# Side-chain swaps in a minibinder against a putative archaeal redox protein

The starting design is a helical minibinder of 86 residues. Its target is a putative redox protein from Euryarchaeota, annotated as a regulator of disulfide bond formation, of which the sequence here may be one domain.

Target sequence: MRRVDLRGEVCPFTFVRTKVAMEDMEPGEVFEIITDHEPAVRDLPRSLEAEGHEVISVEEAGEQEWRIVVRKKAD

Starting design: SPNMSEEDRARALAMSKQHIAAIKRILAIARANPNAAPEDIKFLELLLEESQKMLRKGTGLGIPNLEYQSEKLKAMEAQAKRDAAQ

Modelled complex:
């Protein structure tokens, strides 16, 4: 599963870097985002879902570290 | 945050306009550089689009986030100028 490491980034760079990374992904590909920016835990799912992607899970992976699993929309 | 004072909202708006101007300058430098990575240009194009959307909807970011973005954009502009000089 591809990882998009966004540690050290804040909004809107988090969302923009995710969009750039998704351009190299296949439709329907499942990938993992890693962030240490707490507001992104709510903001990334909201923004990705607004563009039609599926947020599968959001997990706390440690102190100030979250993992967000996303499925890129089919088309 | 939605609880910013009127003075803080005005400052955030001004910062957002400055950020958009900076992104445009960086993008122009990168587009003029034949060695610029296509991914870097795409990143800047998307960043401009998202920043303009945020400006049209008003400022939704707190001042600390905007100050952090200012520093990142300054560093990005300096790097783009160095890359173009090679």
């Amino acid at each position: 599963m591809r990882r998009v490491d966004l540690r050290g980034e804040v909004c809107p760079f988090t969302f923009v870097r995710t969009k750039v990374a998704m351009e190299d992904m296949e439709p329907g590909e499942v990938f993992e985002i890693i962030t240490d920016h707490e507001p992104a835990v709510r903001d990334l799912p909201r923004s990705l879902e607004a563009e039609g992607h599926e947020v599968i899970s959001v997990e706390e992976a440690g102190e100030q570290e979250w993992r967000i699993v996303v499925r890129k929309k089919a088309d | 945050s939605p609880n910013m004072s009127e003075e803080d909202r005005a400052r955030a708006l001004a910062m957002s306009k400055q950020h958009i101007a900076a992104i445009k300058r960086i993008l122009a430098i990168a587009r003029a550089n034949p060695n610029a990575a296509p991914e870097d240009i795409k990143f800047l194009e998307l960043l401009l689009e998202e920043s303009q959307k945020m400006l049209r909807k008003g400022t939704g970011l707190g001042i600390p986030n905007l100050e952090y973005q200012s520093e990142k954009l300054k560093a990005m502009e300096a790097q783009a100028k160095r890359d173009a000089a090679q």

Binder helices 2 and 3 form the interface. On helix 2, F43, L46 and L47 cover a hydrophobic patch made of target F13, V16 and V20, while M54 rests on target P12. K42 and E50 form salt bridges with target E23 and K19, respectively. From helix 3, Q69, K72, L73 and M76 gather around target F13, and Y68 lies against target V10.

All structures and changes in binding come from a structure prediction model, and none is measured experimentally. Each round modifies the template, meaning the best design so far, and is compared with it. Residues belong to the binder unless identified as the target's.

## Round 1: F43W

F43W leaves predicted binding about the same. On helix 2, the phenylalanine lies against target F13, V16 and R17. Tryptophan keeps the first two contacts but not the third. Elsewhere, L47 and Q69 lose some packing and N65 gains a hydrogen bond to target H37. The site appears to accept a larger ring without benefit, and F43 stays.

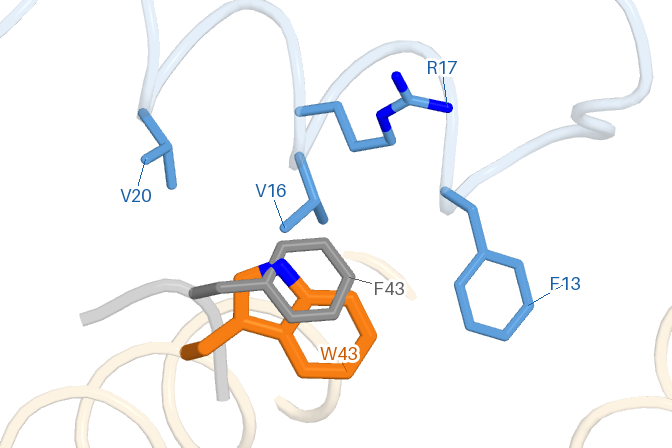
F43W beside target F13, V16, R17 and V20, with the old side chain gray, the new one orange and target residues blue. Each close-up shows one of several predicted models, with close polar atoms joined by dashes; some don't hold up in repeat predictions, and the text doesn't count them.

## Round 2: F43Y, N65Q and Q69I

The calculation is indifferent to F43Y, N65Q and Q69I together. Tyrosine 43 retains only target V16, and glutamine 65 finds no lasting partner. On helix 3, isoleucine 69 gives up the hydrogen bond to the backbone of target C11 and lies against target V10 and F13. New nonpolar packing may offset the losses. The template is unchanged.

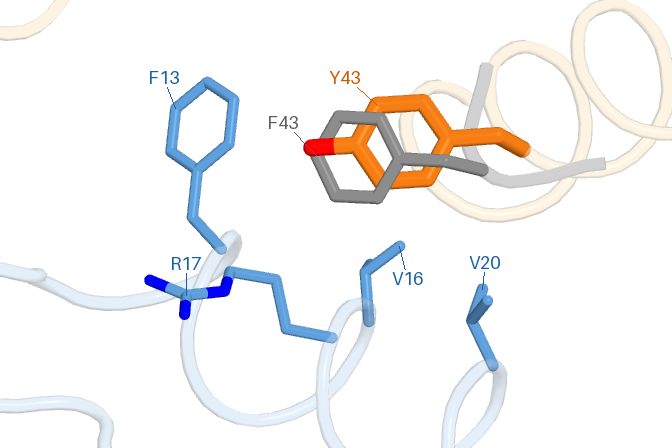
F43Y with target F13, V16, R17 and V20.

## Round 3: E50D and L73E

Predicted binding is far weaker with E50D and L73E, and the model cannot place the binder reliably. In the template, E50 reaches across target F15 and V16 and pairs with target K19, while L73 touches target F13. Aspartate has a shorter reach, and glutamate brings a charge beside an aromatic ring. Either could be responsible, and neither is kept.

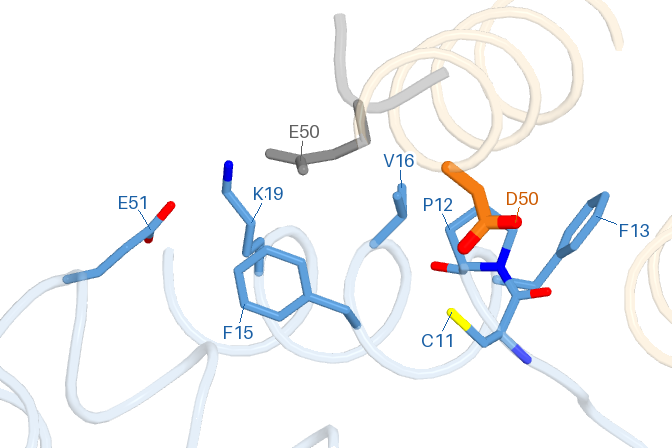
E50D laid onto the template's pose, near target F15, V16, K19 and E51.

## Round 4: L46W

L46W is strongly disfavored by the calculation. The leucine on helix 2 fits against target K19 and V20, whereas the tryptophan variant has no dependable binding position. Its bulky indole probably lacks room against the target helix, so leucine stays.

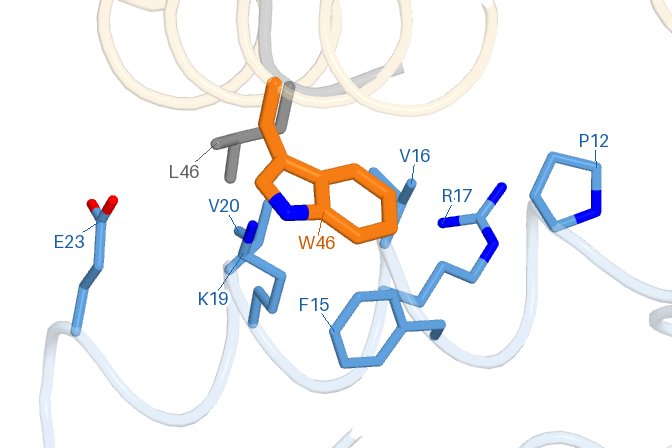
L46W laid onto the template's pose, near target V16, K19, V20 and E23.

## Round 5: L47F and Y68F

With L47F and Y68F, the modelled interface deteriorates sharply. Phenylalanine 47 keeps the leucine's contacts with target F13 and V16 and adds target P12, but L73 comes away from target F13. Without its hydroxyl, residue 68 only grazes target V10. New contacts, including a salt bridge from K53 to target E51, suggest a shifted fit that does not repay these losses. Both swaps are dropped.

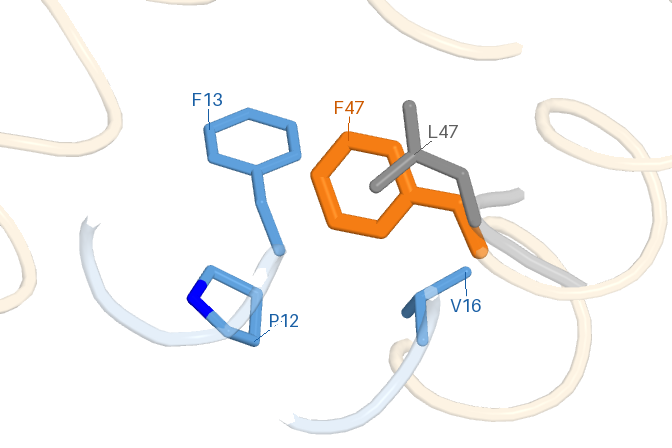
L47F with target P12, F13 and V16.

## Round 6: L47K and K72N

Predicted affinity falls steeply with L47K and K72N, and no reliable complex emerges. Lysine 47 would bring a charge to target F13 and V16, where leucine offers a nonpolar surface. Asparagine 72, short and neutral, cannot reproduce the salt bridge from K72 to target E9. This round does not separate the two effects, and the template stands.

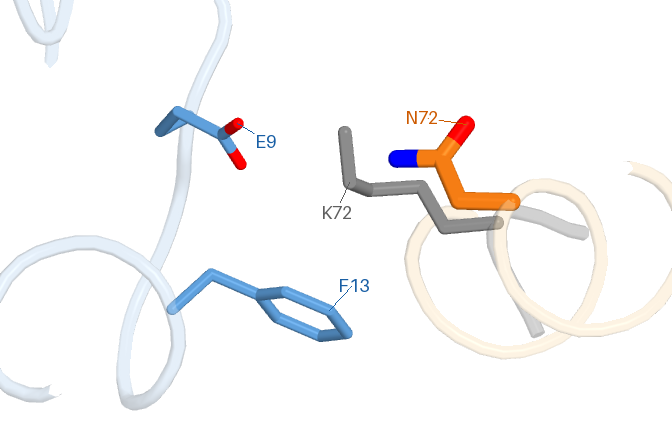
K72N laid onto the template's pose, beside target E9 and F13.

## Round 7: L47F

L47F alone is inferior by the score. The ring still meets target F13 and V16, but L73 and M76 both lose target F13, while Y68 gains it. A larger residue on helix 2 seems to disturb how helix 3 closes around that target ring. The setback is smaller than in round 5, suggesting that Y68F adds a cost in that pairing. L47 is retained.

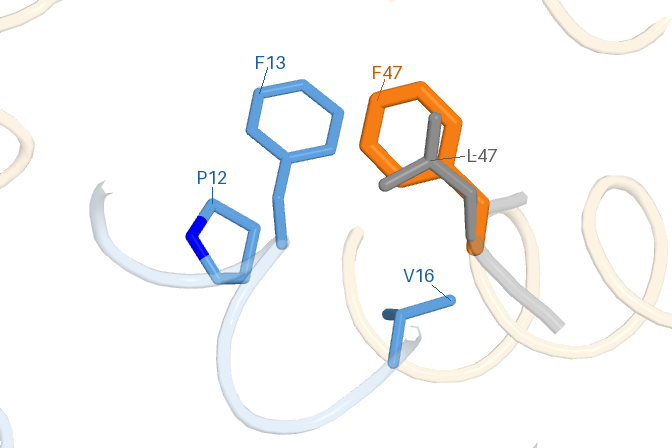
L47F next to target P12, F13 and V16.

## Round 8: L47K

L47K by itself makes predicted binding far weaker. The model again fails to settle on a placement, so this swap is enough to cause a loss like that in round 6. The likely reason is the cost of stripping water from a charged amine to set it against target F13 and V16. The swap is discarded.

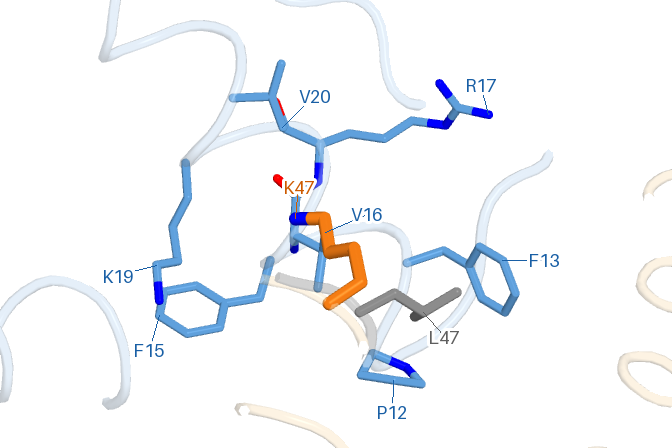
L47K laid onto the template's pose, with target residues including P12, F13 and V16.

## Round 9: S51L and Q69F

The calculation disfavors S51L with Q69F. Serine 51 on helix 2 has no stable target contact, and leucine merely brushes target P12. Phenylalanine 69 keeps target F13 but loses target P12 and the hydrogen bond to target C11. L73 also leaves target F13, so the new ring may crowd its neighbors. Neither swap is carried forward.

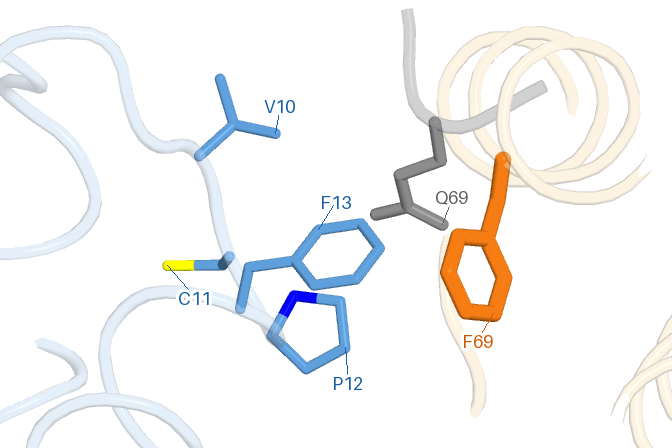
Q69F with target V10, C11, P12 and F13.

## Round 10: L46E

Predicted affinity holds steady with L46E. Packing against target K19 and V20 gives way to a salt bridge with target K19, though the carboxylate also sits near the negative target E23. These effects may roughly cancel. Position 46 thus accepts a negative charge much more readily than the bulk of tryptophan, but the template keeps leucine.

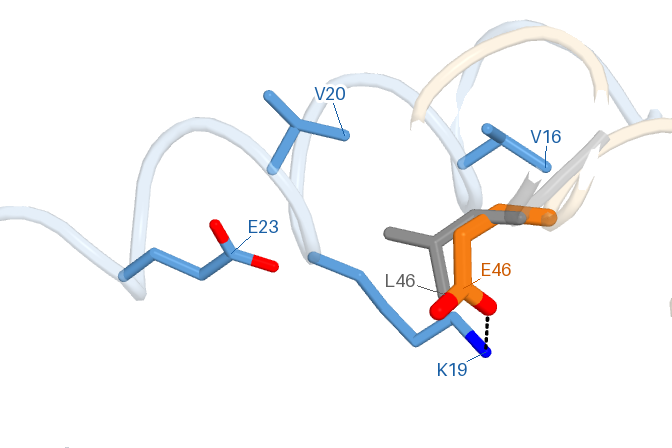
L46E among target V16, K19, V20 and E23.

## Round 11: F43V, L47I and N65T

The modelled interface deteriorates with F43V, L47I and N65T. Valine 43 loses target F13 and only skims target V16, R17 and V20. Isoleucine 47 preserves the leucine's contacts and adds target P12, while residue 65 stays marginally in touch with target H37. Removal of the ring at 43 is a plausible cause, although it is not tested alone. All three are dropped.

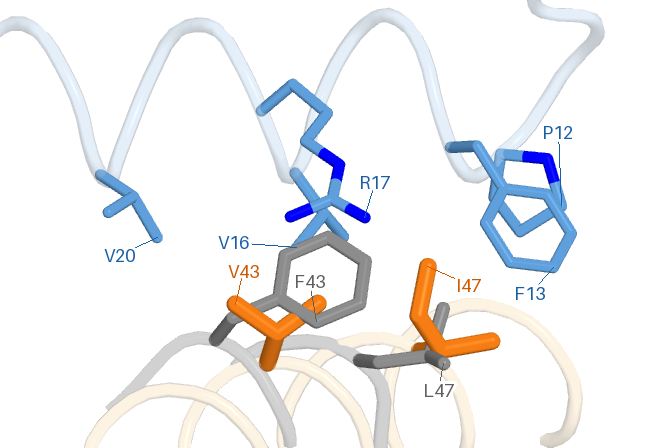
L47I and F43V with target P12, F13, V16, R17 and V20.

## Round 12: P2N, R11E and A22M

The variant carrying P2N, R11E and A22M is level with the template by the score. Position 2 lies in the N-terminal loop and the others in helix 1. None makes a lasting target contact before or after, which probably explains the lack of effect. They are not adopted.

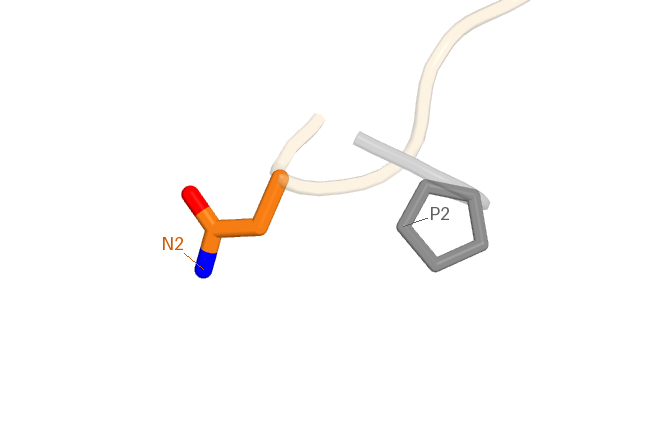
P2N, with the old binder laid onto the new pose and no target residue near enough to draw.

## Round 13: K42R and Q69M

Predicted binding is stronger with K42R and Q69M. Arginine 42 maintains the lysine's packing and salt bridge with target E23. Methionine 69 forfeits the hydrogen bond to target C11 but still lies on target P12 and F13, and loop residue L61 now reaches target P12. A flexible nonpolar chain may suit that surface better than an amide, though the gain belongs to the pair. Both enter the template.

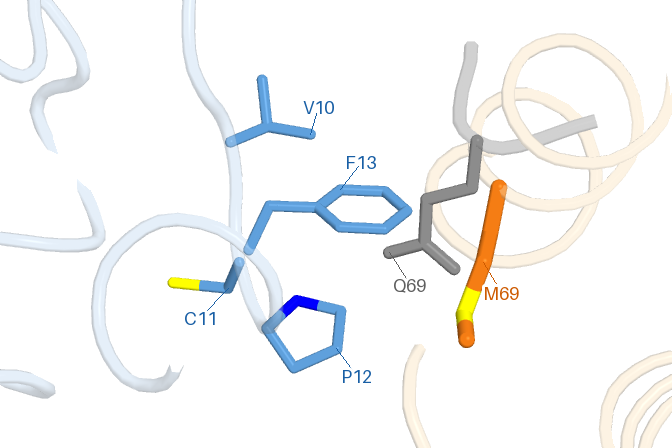
Q69M with target V10, C11, P12 and F13.

## Round 14: E39K

Predicted affinity rises with E39K. The glutamate on helix 2 makes only glancing contact with target V20, whereas lysine forms a salt bridge with target D24. The contact between L61 and target P12 lapses. This lone swap most likely helps by turning a positive charge toward an acidic part of the target, and it joins the template.

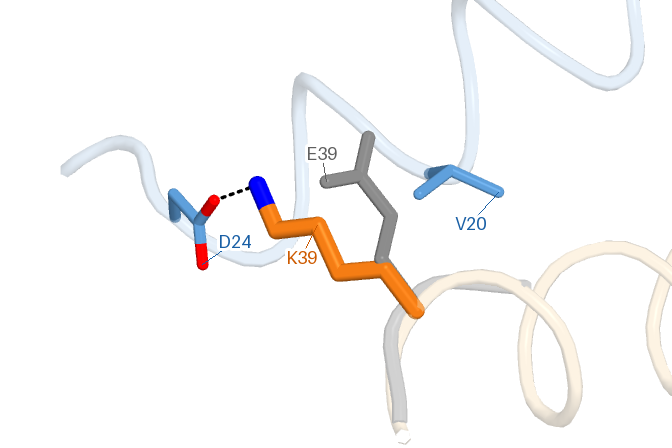
E39K beside target V20 and D24.

## Round 15: L47K and E50Q

L47K with E50Q is far inferior by the score, and the binding position becomes uncertain. Glutamine removes the charge that pairs residue 50 with target K19 in the starting design, and lysine again faces the hydrophobic patch. Since L47K alone causes a large loss in round 8, little can be inferred about E50Q. Neither is kept.

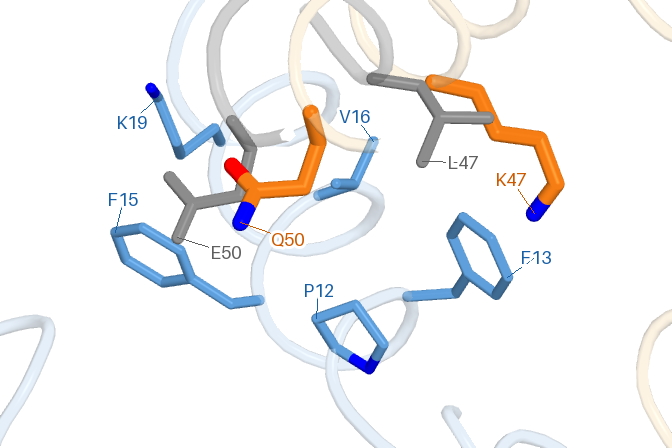
E50Q and L47K with target P12, F13, F15, V16 and K19.

## Round 16: F43Y, L47I and K72Y

F43Y, L47I and K72Y together make predicted binding much weaker. Tyrosine 43 loses target F13, as in round 2, while isoleucine 47 holds target F13 and V16. Tyrosine 72 stays on target F13 and removes a positive charge from near target R17, but sacrifices the salt bridge to target E9. That bridge may matter, given that F43Y is tolerated in an earlier combination, though L47I could also contribute. The template stands.

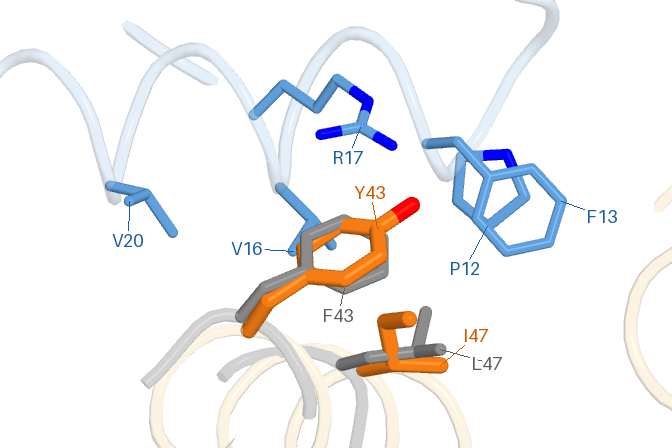
F43Y and L47I with target P12, F13, V16, R17 and V20.

## Round 17: K39R and L55Y

The modelled interface is about as good with K39R and L55Y as without them. Arginine preserves the salt bridge to target D24 and adds packing on target V20, while residue 55 on helix 2 has no steady partner in either form. Either basic residue seems to serve at 39, and the template keeps K39 and L55.

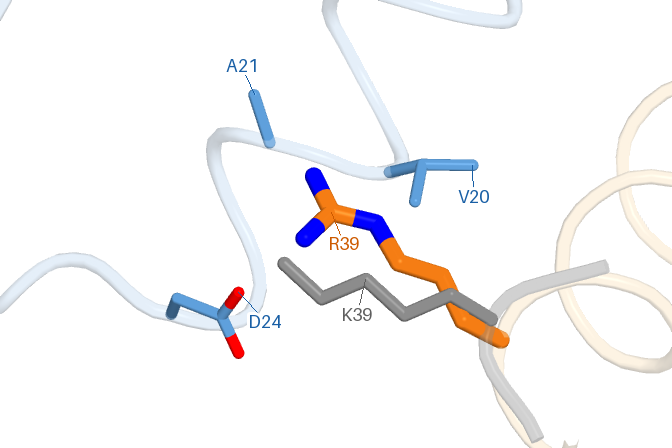
K39R near target V20, A21 and D24.

## Round 18: R42H, Y68R and M69V

The modelled interface improves with R42H, Y68R and M69V. Histidine 42 stays against target E23, with a hydrogen bond replacing the salt bridge. Arginine 68 keeps target V10 and adds a hydrogen bond to the backbone of target G8. Valine 69 holds target F13 but releases target P12. Elsewhere, F43 and L46 leave target V20, and L46 also leaves target K19. The new bond to the target loop may outweigh the lost packing, but no swap is isolated. All three pass into the template.

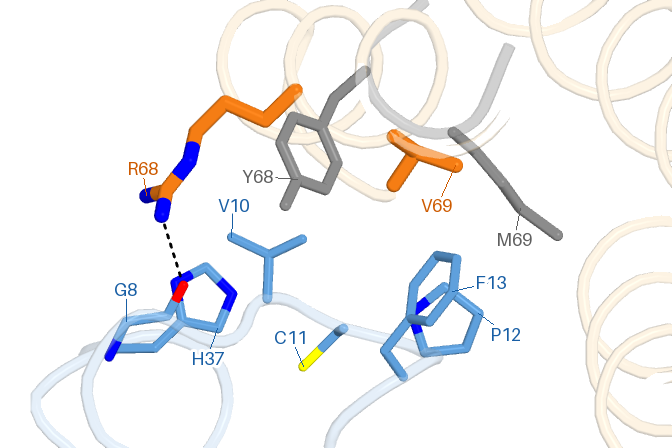
M69V and Y68R with target G8, V10, C11, P12, F13 and H37.

## Round 19: F43K, S51T and K72A

Predicted affinity falls sharply with F43K, S51T and K72A. Lysine 43 trades the ring's packing on target F13, V16 and R17 for faint contact with target V16 and V20. Alanine 72 still touches target F13 but cannot pair with target E9. Residue 51 brushes target P12 as before, so the other two swaps are the likelier causes. None is kept.

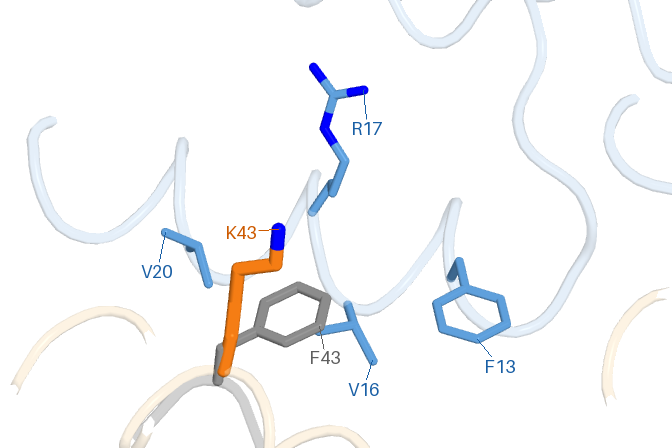
F43K with target F13, V16, R17 and V20.

## The final design and what the target wants

The best design is the template from round 18, which differs from the start by E39K, K42H, Y68R and Q69V. Its predicted binding is far stronger than that of the starting design, and its interface is modelled with confidence.

Final design: SPNMSEEDRARALAMSKQHIAAIKRILAIARANPNAAPKDIHFLELLLEESQKMLRKGTGLGIPNLERVSEKLKAMEAQAKRDAAQ

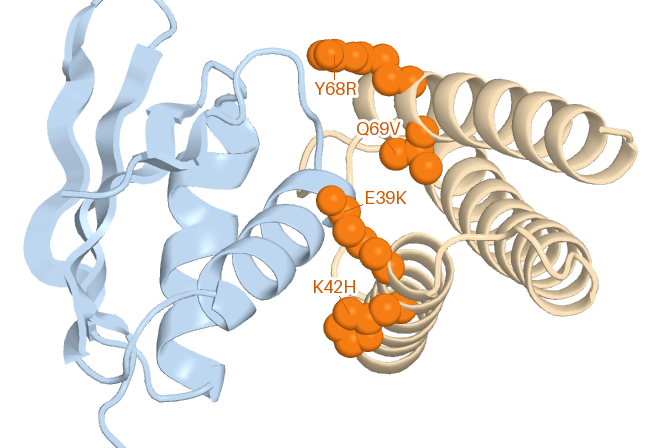
The final complex, with the target pale blue, the binder pale orange and side chains that differ from the start as orange spheres.

The predictions favor a closely fitted nonpolar surface around target F13 and V16. This means an aromatic residue at 43, with phenylalanine and tryptophan about equal, and leucine at 47, supported by L73 and M76. At 69, methionine and valine both occur in favored combinations, so the glutamine's hydrogen bond appears dispensable.

Around this core, the predictions favor polar partners for the target's acidic residues and exposed backbone. The clearest case is lysine or arginine at 39, facing target D24. Evidence from combined swaps also supports a hydrogen bond donor at 42 for target E23, arginine at 68 for target G8, and lysine at 72 for target E9. E50 remains against target F15 and V16, although its own contribution is untested.

The calculation argues most directly against lysine or phenylalanine at 47 and tryptophan at 46. It also disfavors every tested combination that removes the ring at 43, replaces K72 or puts a charge at 73.